Biochemist: This site on the target, UniProt protein A3DCH1, mixes aromatic rings with acidic and basic side chains. How does a nanobody cover the greasy parts while giving the charges suitable partners?

The target sequence is: NDLLYERTFDEGLCFPWHTCEDSGGKCDFAVVDVPGEPGNKAFRLTVIDKGQNKWSVQMRHRGITLEQGHTYTVRFTIWSDKSCRVYAKIGQMGEPYTEYWNNNWNPFNLTPGQKLTVEQNFTMNYPTDDTCEFTFHLGGELAAGTPYYVYLDDVSLYDP

The starting nanobody is: QLQLVESGGGLVQPGGSLRLSCEASGFTFSDYSMFWYRQAPGKQRELVALISSHGSTTYADSVKGRFTISRDNAKNTVYLQMNSLRPEDTAIYYCAKDRSTPWGTEQYWGKGTPVTVSS

Modelled complex:
């Protein structure tokens, strides 16, 4: 009952997770070993240029359908080697870009050396929508001094 | 103006190969990730492969090991080498590029190039 195709990265695979670059944003991705955790791998985003806008650097998973009336659990572990912010959301990939979960419009603050684990519930009160994505915005004013890394691991969108 | 023009599609027998090309213009090609999608009749458009501006790639499981995405920044061109083609690979293949927004991304698509895999 998890909506995400790739969640742990432990087999070295990341599809369909990938990056987005626009408006001067530059980034790249890899699946890497987590230091000090044998057998554990994470999706690593390299932020190379923050670009003009918050959305100029993203990591995202598309191909998500949210069903009306369902309550989902969103969970992930995220960290960085620099102090930065990340705006996480689950919502439409296109117009009108409705956001169905976004941590009440608040970015998360990342502190070097500290993994942040997030677990929240939300209920889909809108009509069923098969145009959704789970994305993390990291560009513009959200960014730290480039270049730096942001890591994602154990990511889940669970429908009980 | 912004253009993505796919070519290289056609009719091929199962087990055969095709190489798709997508020539881009109207933007700084080397700054953007490029995508190949496909859409079979009556099906949703699906992501097949992507290549980041720095050359990192990922592939859908259904094509991994058979398809290879590559780019030539000097020619503003992204390629999809398709080997060991199967009837289920029959689709219109689209080159795409994203533009980030605060809400998600817009997709700009080429016109597509049809691929038919049949005996």
């Amino acid at each position: 009952n998890d909506l995400l195709y790739e969640r742990t990265f432990d087999e070295g695979l990341c599809f369909p997770w990938h990056t987005c670059e626009d408006s001067g944003g530059k980034c790249d991705f890899a699946v890497v070993d987590v230091p000090g955790e044998p057998g554990n791998k994470a999706f690593r985003l390299t932020v190379i240029d923050k670009g003009q806008n918050k959305w100029s650097v993203q990591m995202r998973h598309r191909g998500i359908t949210l069903e009306q009336g369902h309550t989902y659990t969103v969970r992930f572990t995220i960290w960085s080697d620099k102090s930065c912010r990340v705006y996480a959301k689950i919502g439409q990939m296109g117009e009108p870009y409705t956001e169905y979960w976004n941590n009440n419009w608040n970015p998360f603050n990342l502190t070097p050396g500290q993994k942040l684990t997030v677990e929240q519930n939300f209920t889909m009160n809108y009509p069923t929508d098969d145009t959704c994505e789970f994305t993390f915005h990291l560009g513009g004013e959200l960014a730290a001094g480039t270049p730096y890394y942001v890591y994602l691991d154990d990511v889940s969108l669970y429908d009980p | 103006q912004l253009q993505l023009v796919e070519s290289g599609g056609g009719l091929v027998q199962p087990g055969g190969s095709l190489r798709l090309s997508c020539e881009a213009s109207g933007f700084t090609f080397s700054d953007y990730s490029m995508f190949w999608y496909r859409q079979a009749p009556g099906k949703q458009r699906e992501l097949v492969a992507l290549i980041s501006s720095h050359g990192s790639t990922t592939y859908a499981d259904s094509v991994k090991g058979r398809f290879t995405i590559s780019r030539d920044n000097a020619k503003n061109t992204v390629y999809l080498q398709m080997n060991s083609l199967r009837p289920e690979d029959t689709a219109i293949y689209y080159c795409a590029k994203d533009r980030s927004t605060p809400w998600g991304t817009e997709q700009y698509w080429g016109k597509g190039t049809p691929v038919t895999v049949s005996s």

Structural biologist: We can compare swaps, each made on the best design so far, the parent sequence. All structures and binding changes here are computed, not measured. Numbering runs sequentially along each chain and follows no antibody scheme.

Biochemist: In the first round, is binding gained or reduced with Ser100Trp?

Structural biologist: Greatly reduced, in the prediction. Ser100, in the binder's CDR3, only grazes target Asp22, and with tryptophan the nanobody has no reliable placement. The large indole may not fit where serine sits.

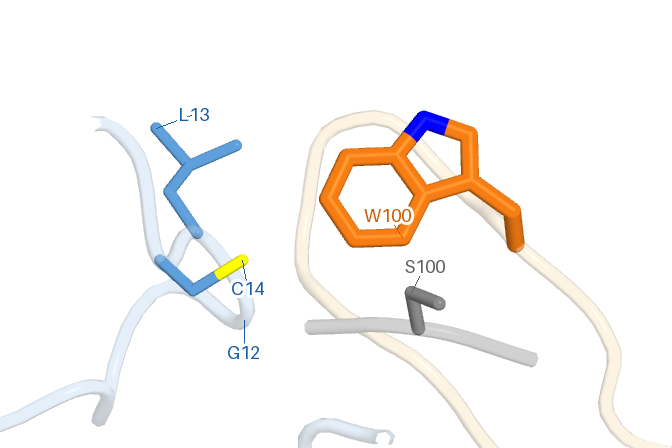
Ser100Trp with the old binder overlaid on the new pose, showing the old side chain in gray, the new in orange, and target Gly12, Leu13 and Cys14 in blue. Throughout, dashed lines are the polar contacts of just the one model drawn; the text follows the consensus of the predictions, so the two can differ.

Biochemist: Is binding enhanced by Thr105Asp, also in CDR3?

Structural biologist: No, predicted binding is sharply diminished. Threonine rests against target Cys20 and hydrogen-bonds to target Arg60. Aspartate might seem a natural partner for arginine, but no trustworthy pose emerges, so the cause is unclear.

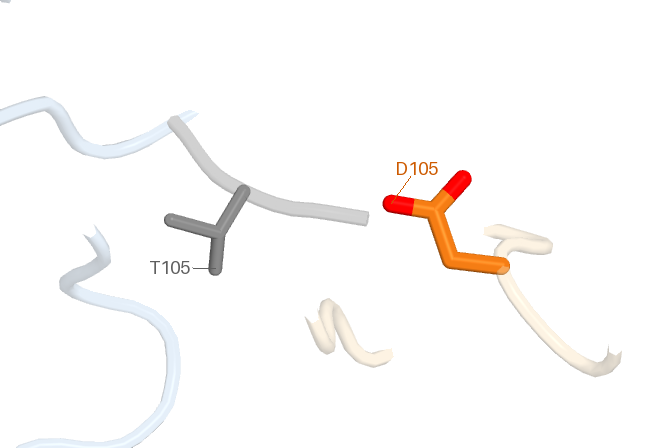
Thr105Asp with the old binder overlaid on the new pose, and no target residue near enough to draw.

Biochemist: Weaker or stronger: the binder with Phe35Tyr in CDR1?

Structural biologist: Slightly stronger, as modelled, and it becomes the parent sequence. The ring still lies against target His18, while the added hydroxyl hydrogen-bonds to the target's Arg60 and Thr19 backbone. It probably helps by satisfying polar groups beside an existing ring contact. Binder Ser100 also gains a hydrogen bond to target Ser23.

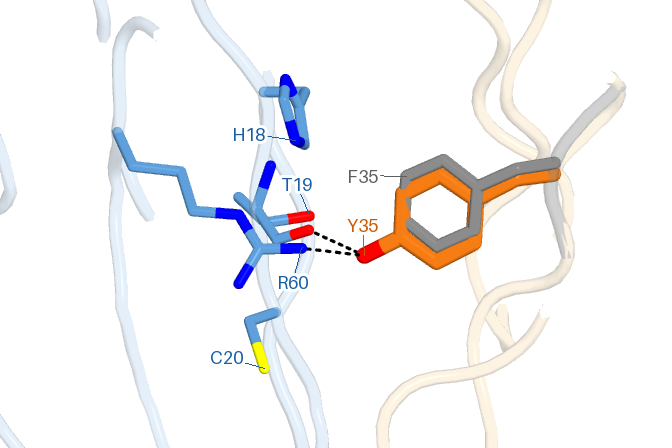
Phe35Tyr with target His18, Thr19, Cys20 and Arg60.

Biochemist: Which better describes Gln107Trp: a stronger binder than the parent sequence, or a weaker one?

Structural biologist: A far weaker one, by prediction. This CDR3 glutamine only brushes target Arg60 and Arg62, and the variant cannot be placed with confidence. A bulky ring may be hard to accommodate beside those arginines.

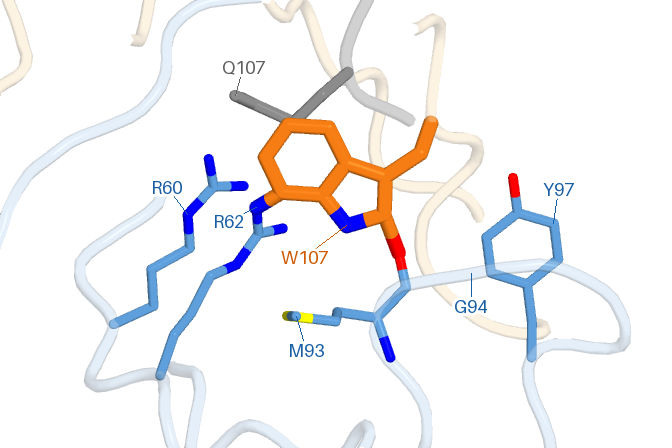
Gln107Trp with target Arg60, Arg62, Met93, Gly94 and Tyr97.

Biochemist: Is binding gained or reduced with His54Gly in CDR2?

Structural biologist: Neither; predicted binding is about the same, so histidine stays. It leans on target Lys26, Asp28 and Ile48, whereas glycine hardly reaches Asp28. Binder Ser52 and Lys64 gain packing against target Phe29 and Leu13, respectively. However, binder Asp31 loses its salt bridge to target Lys26, and binder Gln44 its hydrogen bond to target Asp130. These changes may cancel.

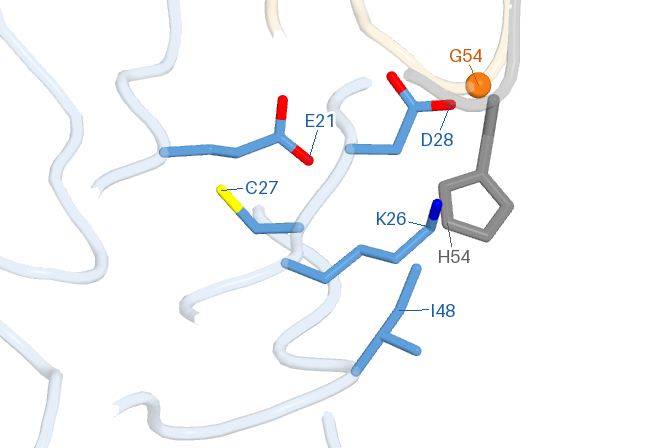
His54Gly with target Lys26, Asp28 and Ile48.

Biochemist: Is binding enhanced by His54Ala?

Structural biologist: Yes, the computed binding improves, and this swap is carried forward. Alanine keeps the packing against target Asp28 while giving up Lys26 and Ile48. With the glycine result, that suggests a methyl group supplies the useful contact without histidine's bulk or glycine's flexibility.

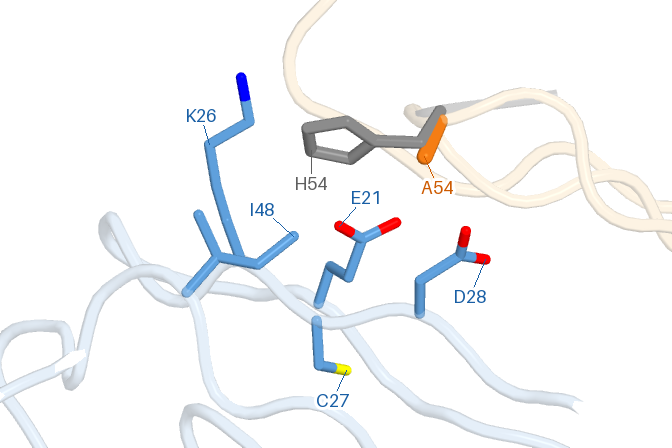
His54Ala with target Lys26, Asp28 and Ile48.

Biochemist: Weaker or stronger with Leu50Lys, also in CDR2?

Structural biologist: Much weaker, the prediction says. Leucine sits against the rings of target His18 and Phe29, and with lysine there is no dependable pose. Burying a charge on that aromatic patch is probably costly.

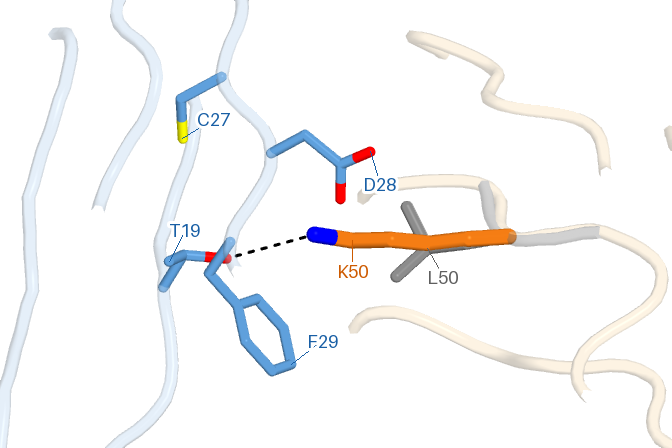
Leu50Lys with the old binder overlaid on the new pose, alongside target Thr19, Cys27, Asp28 and Phe29.

Biochemist: Does Leu50Asn make a stronger binder than the parent sequence, or a weaker one?

Structural biologist: A far weaker one, as modelled. Asparagine scarcely reaches target His18 and Phe29. Some contacts form elsewhere, but the binder loses links from Asp31, Ser100 and Thr105 to target Lys26, Ser23 and Tyr97, respectively. Even without a charge, a polar side chain seems a poor substitute for leucine's hydrocarbon surface.

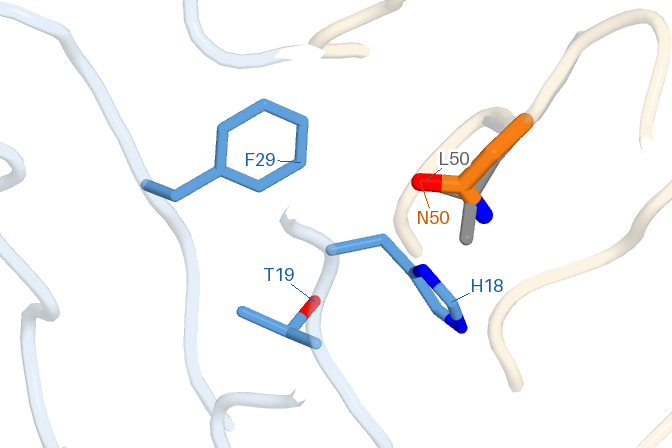
Leu50Asn with target His18, Thr19 and Phe29.

Biochemist: Is binding gained or reduced with Leu50Phe?

Structural biologist: Gained, in the prediction, and phenylalanine joins the parent sequence. It covers target His18 and Phe29 as leucine does, and also reaches Thr19. A broader nonpolar face likely fills this patch better. Binder Thr58 gains a hydrogen bond to the target's Phe15 backbone, although binder Tyr35 loses its bond to the Thr19 backbone.

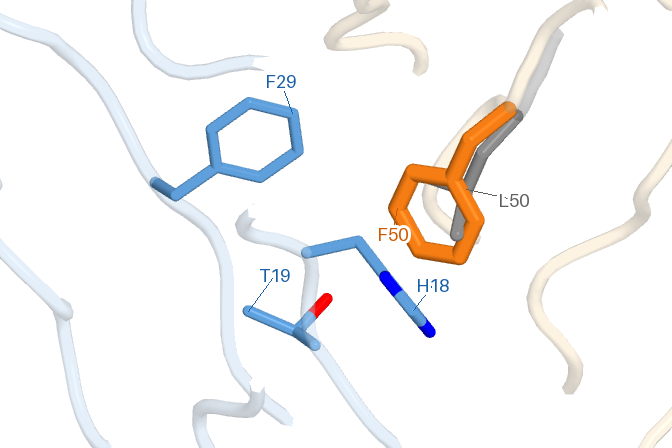
Leu50Phe with target His18, Thr19 and Phe29.

Biochemist: In the next round, is binding enhanced by Ser100His?

Structural biologist: No, it is predicted to fall steeply. In the current parent sequence, serine hydrogen-bonds to target Asp22 and Ser23. Histidine keeps those partners and adds target Trp55, while binder Thr105 trades its backbone bond to target Tyr97 for bonds to Gln58 and Arg60. The contacts don't explain so large a drop, though the tryptophan swap also hints that bulk is unwelcome here.

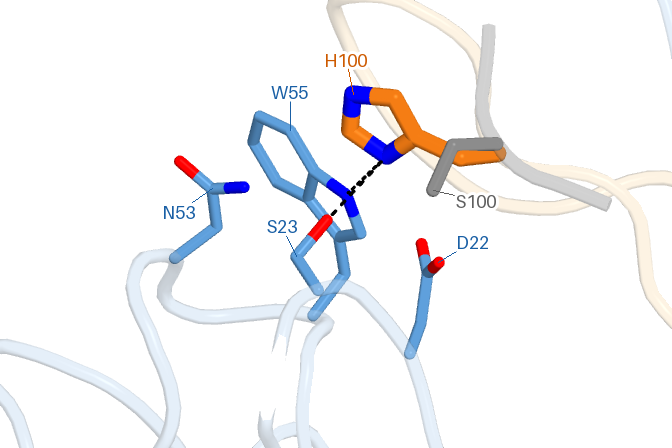
Ser100His with target Asp22, Ser23, Asn53 and Trp55.

Biochemist: Weaker or stronger: the binder with Gln107Glu?

Structural biologist: Stronger, as computed, and the swap is kept. Where glutamine only skims target Arg60 and Arg62, glutamate forms a salt bridge with Arg62. The side chains are nearly the same size, so complementary charge is the likely reason.

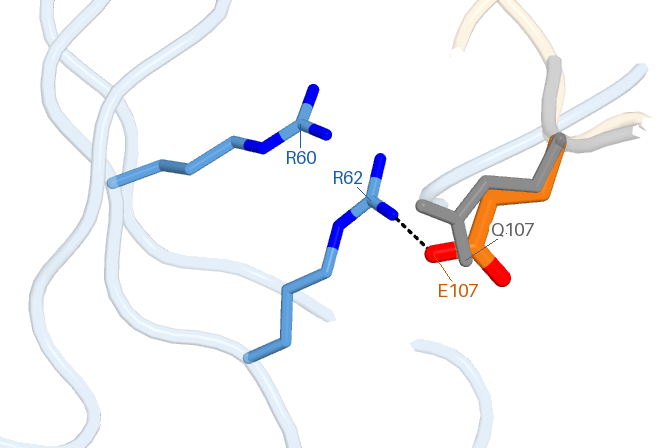
Gln107Glu with target Arg60 and Arg62.

Biochemist: Which describes Thr105Met: a stronger binder than the parent sequence, or a weaker one?

Structural biologist: A much weaker one, by prediction. Threonine now nestles against target Asp22, with a backbone hydrogen bond to target Tyr97. Methionine keeps both and reaches target Trp55. Yet despite new contacts in CDR1, binder Ser100, Thr101 and Gly104 lose hydrogen bonds to target Ser23, Tyr97 and Trp55, respectively. The longer side chain may unsettle CDR3.

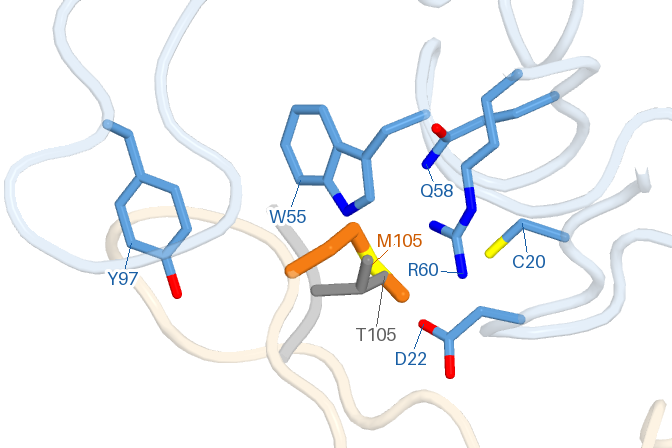
Thr105Met with target Cys20, Asp22, Trp55 and Tyr97.

Biochemist: Is binding gained or reduced with Ser33Leu in CDR1?

Structural biologist: Heavily reduced, as modelled. Serine hydrogen-bonds to target Glu21, and the leucine variant finds no convincing placement. Putting a larger, greasy group beside a carboxylate plausibly removes its partner and crowds it.

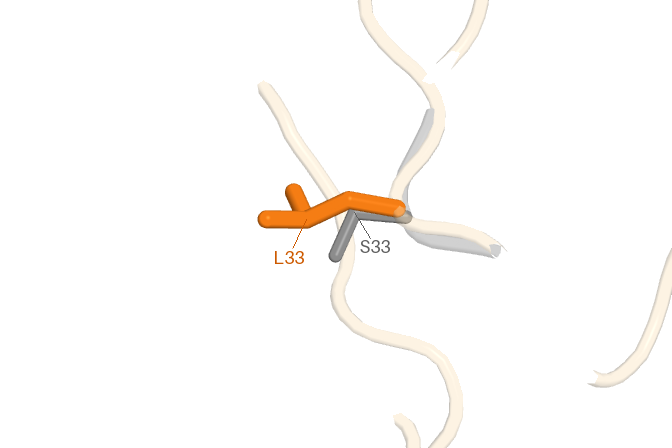
Ser33Leu with the old binder overlaid on the new pose, and no target residue near enough to draw.

Biochemist: Is binding enhanced by Ser52Asn in CDR2?

Structural biologist: No, predicted binding is essentially unaltered, so serine stays. Both residues hydrogen-bond to target Asp28 and lie against Phe29. Asparagine adds a bond to the target's Cys27 backbone, but binder Ser56 and Gly104 lose bonds to target Phe29 and Trp55, respectively. It looks like an even trade.

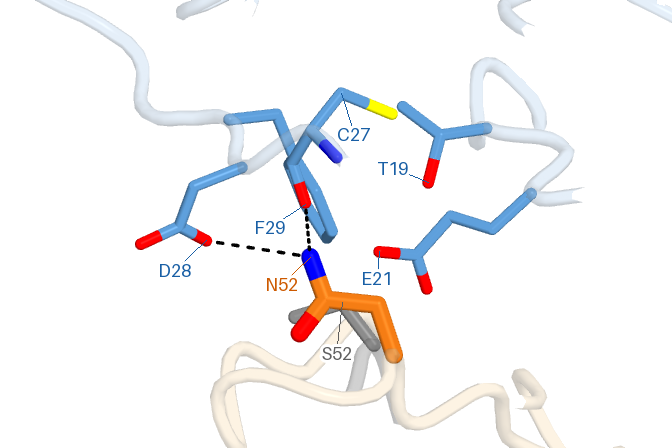
Ser52Asn with target Cys27, Asp28 and Phe29.

Biochemist: Which design comes out best overall?

Structural biologist: Phe35Tyr/Leu50Phe/His54Ala/Gln107Glu, which is predicted to bind far better than the starting nanobody.

Its sequence is: QLQLVESGGGLVQPGGSLRLSCEASGFTFSDYSMYWYRQAPGKQRELVAFISSAGSTTYADSVKGRFTISRDNAKNTVYLQMNSLRPEDTAIYYCAKDRSTPWGTEEYWGKGTPVTVSS

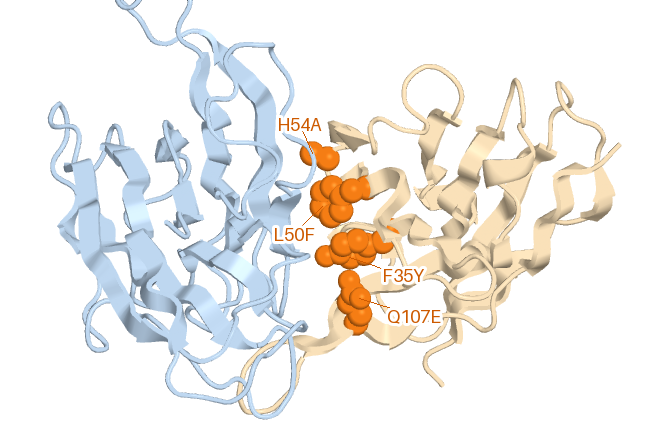
The whole final complex, with the target pale blue, the binder pale orange and the side chains that differ from the start as orange spheres.

Biochemist: So what does this target want from a binder?

Structural biologist: The predictions favor aromatic packing surrounded by compact, mostly polar side chains. Binder Phe50 covers target His18, Thr19 and Phe29, while binder Tyr35 offers a ring to target His18 and a hydroxyl to Arg60. Glutamate at binder position 107 suits target Arg62, and alanine at 54 is enough against target Asp28. Small hydroxyl-bearing residues are favored at binder positions 33, 100 and 105, facing the target's Glu21 to Ser23 stretch, while binder position 52 accepts serine or asparagine.

The predictions argue against lysine or asparagine at binder position 50, added bulk at 33, 100, 105 or 107, and aspartate at 105. An extra contact is a poor guide by itself, because neighboring residues may lose theirs.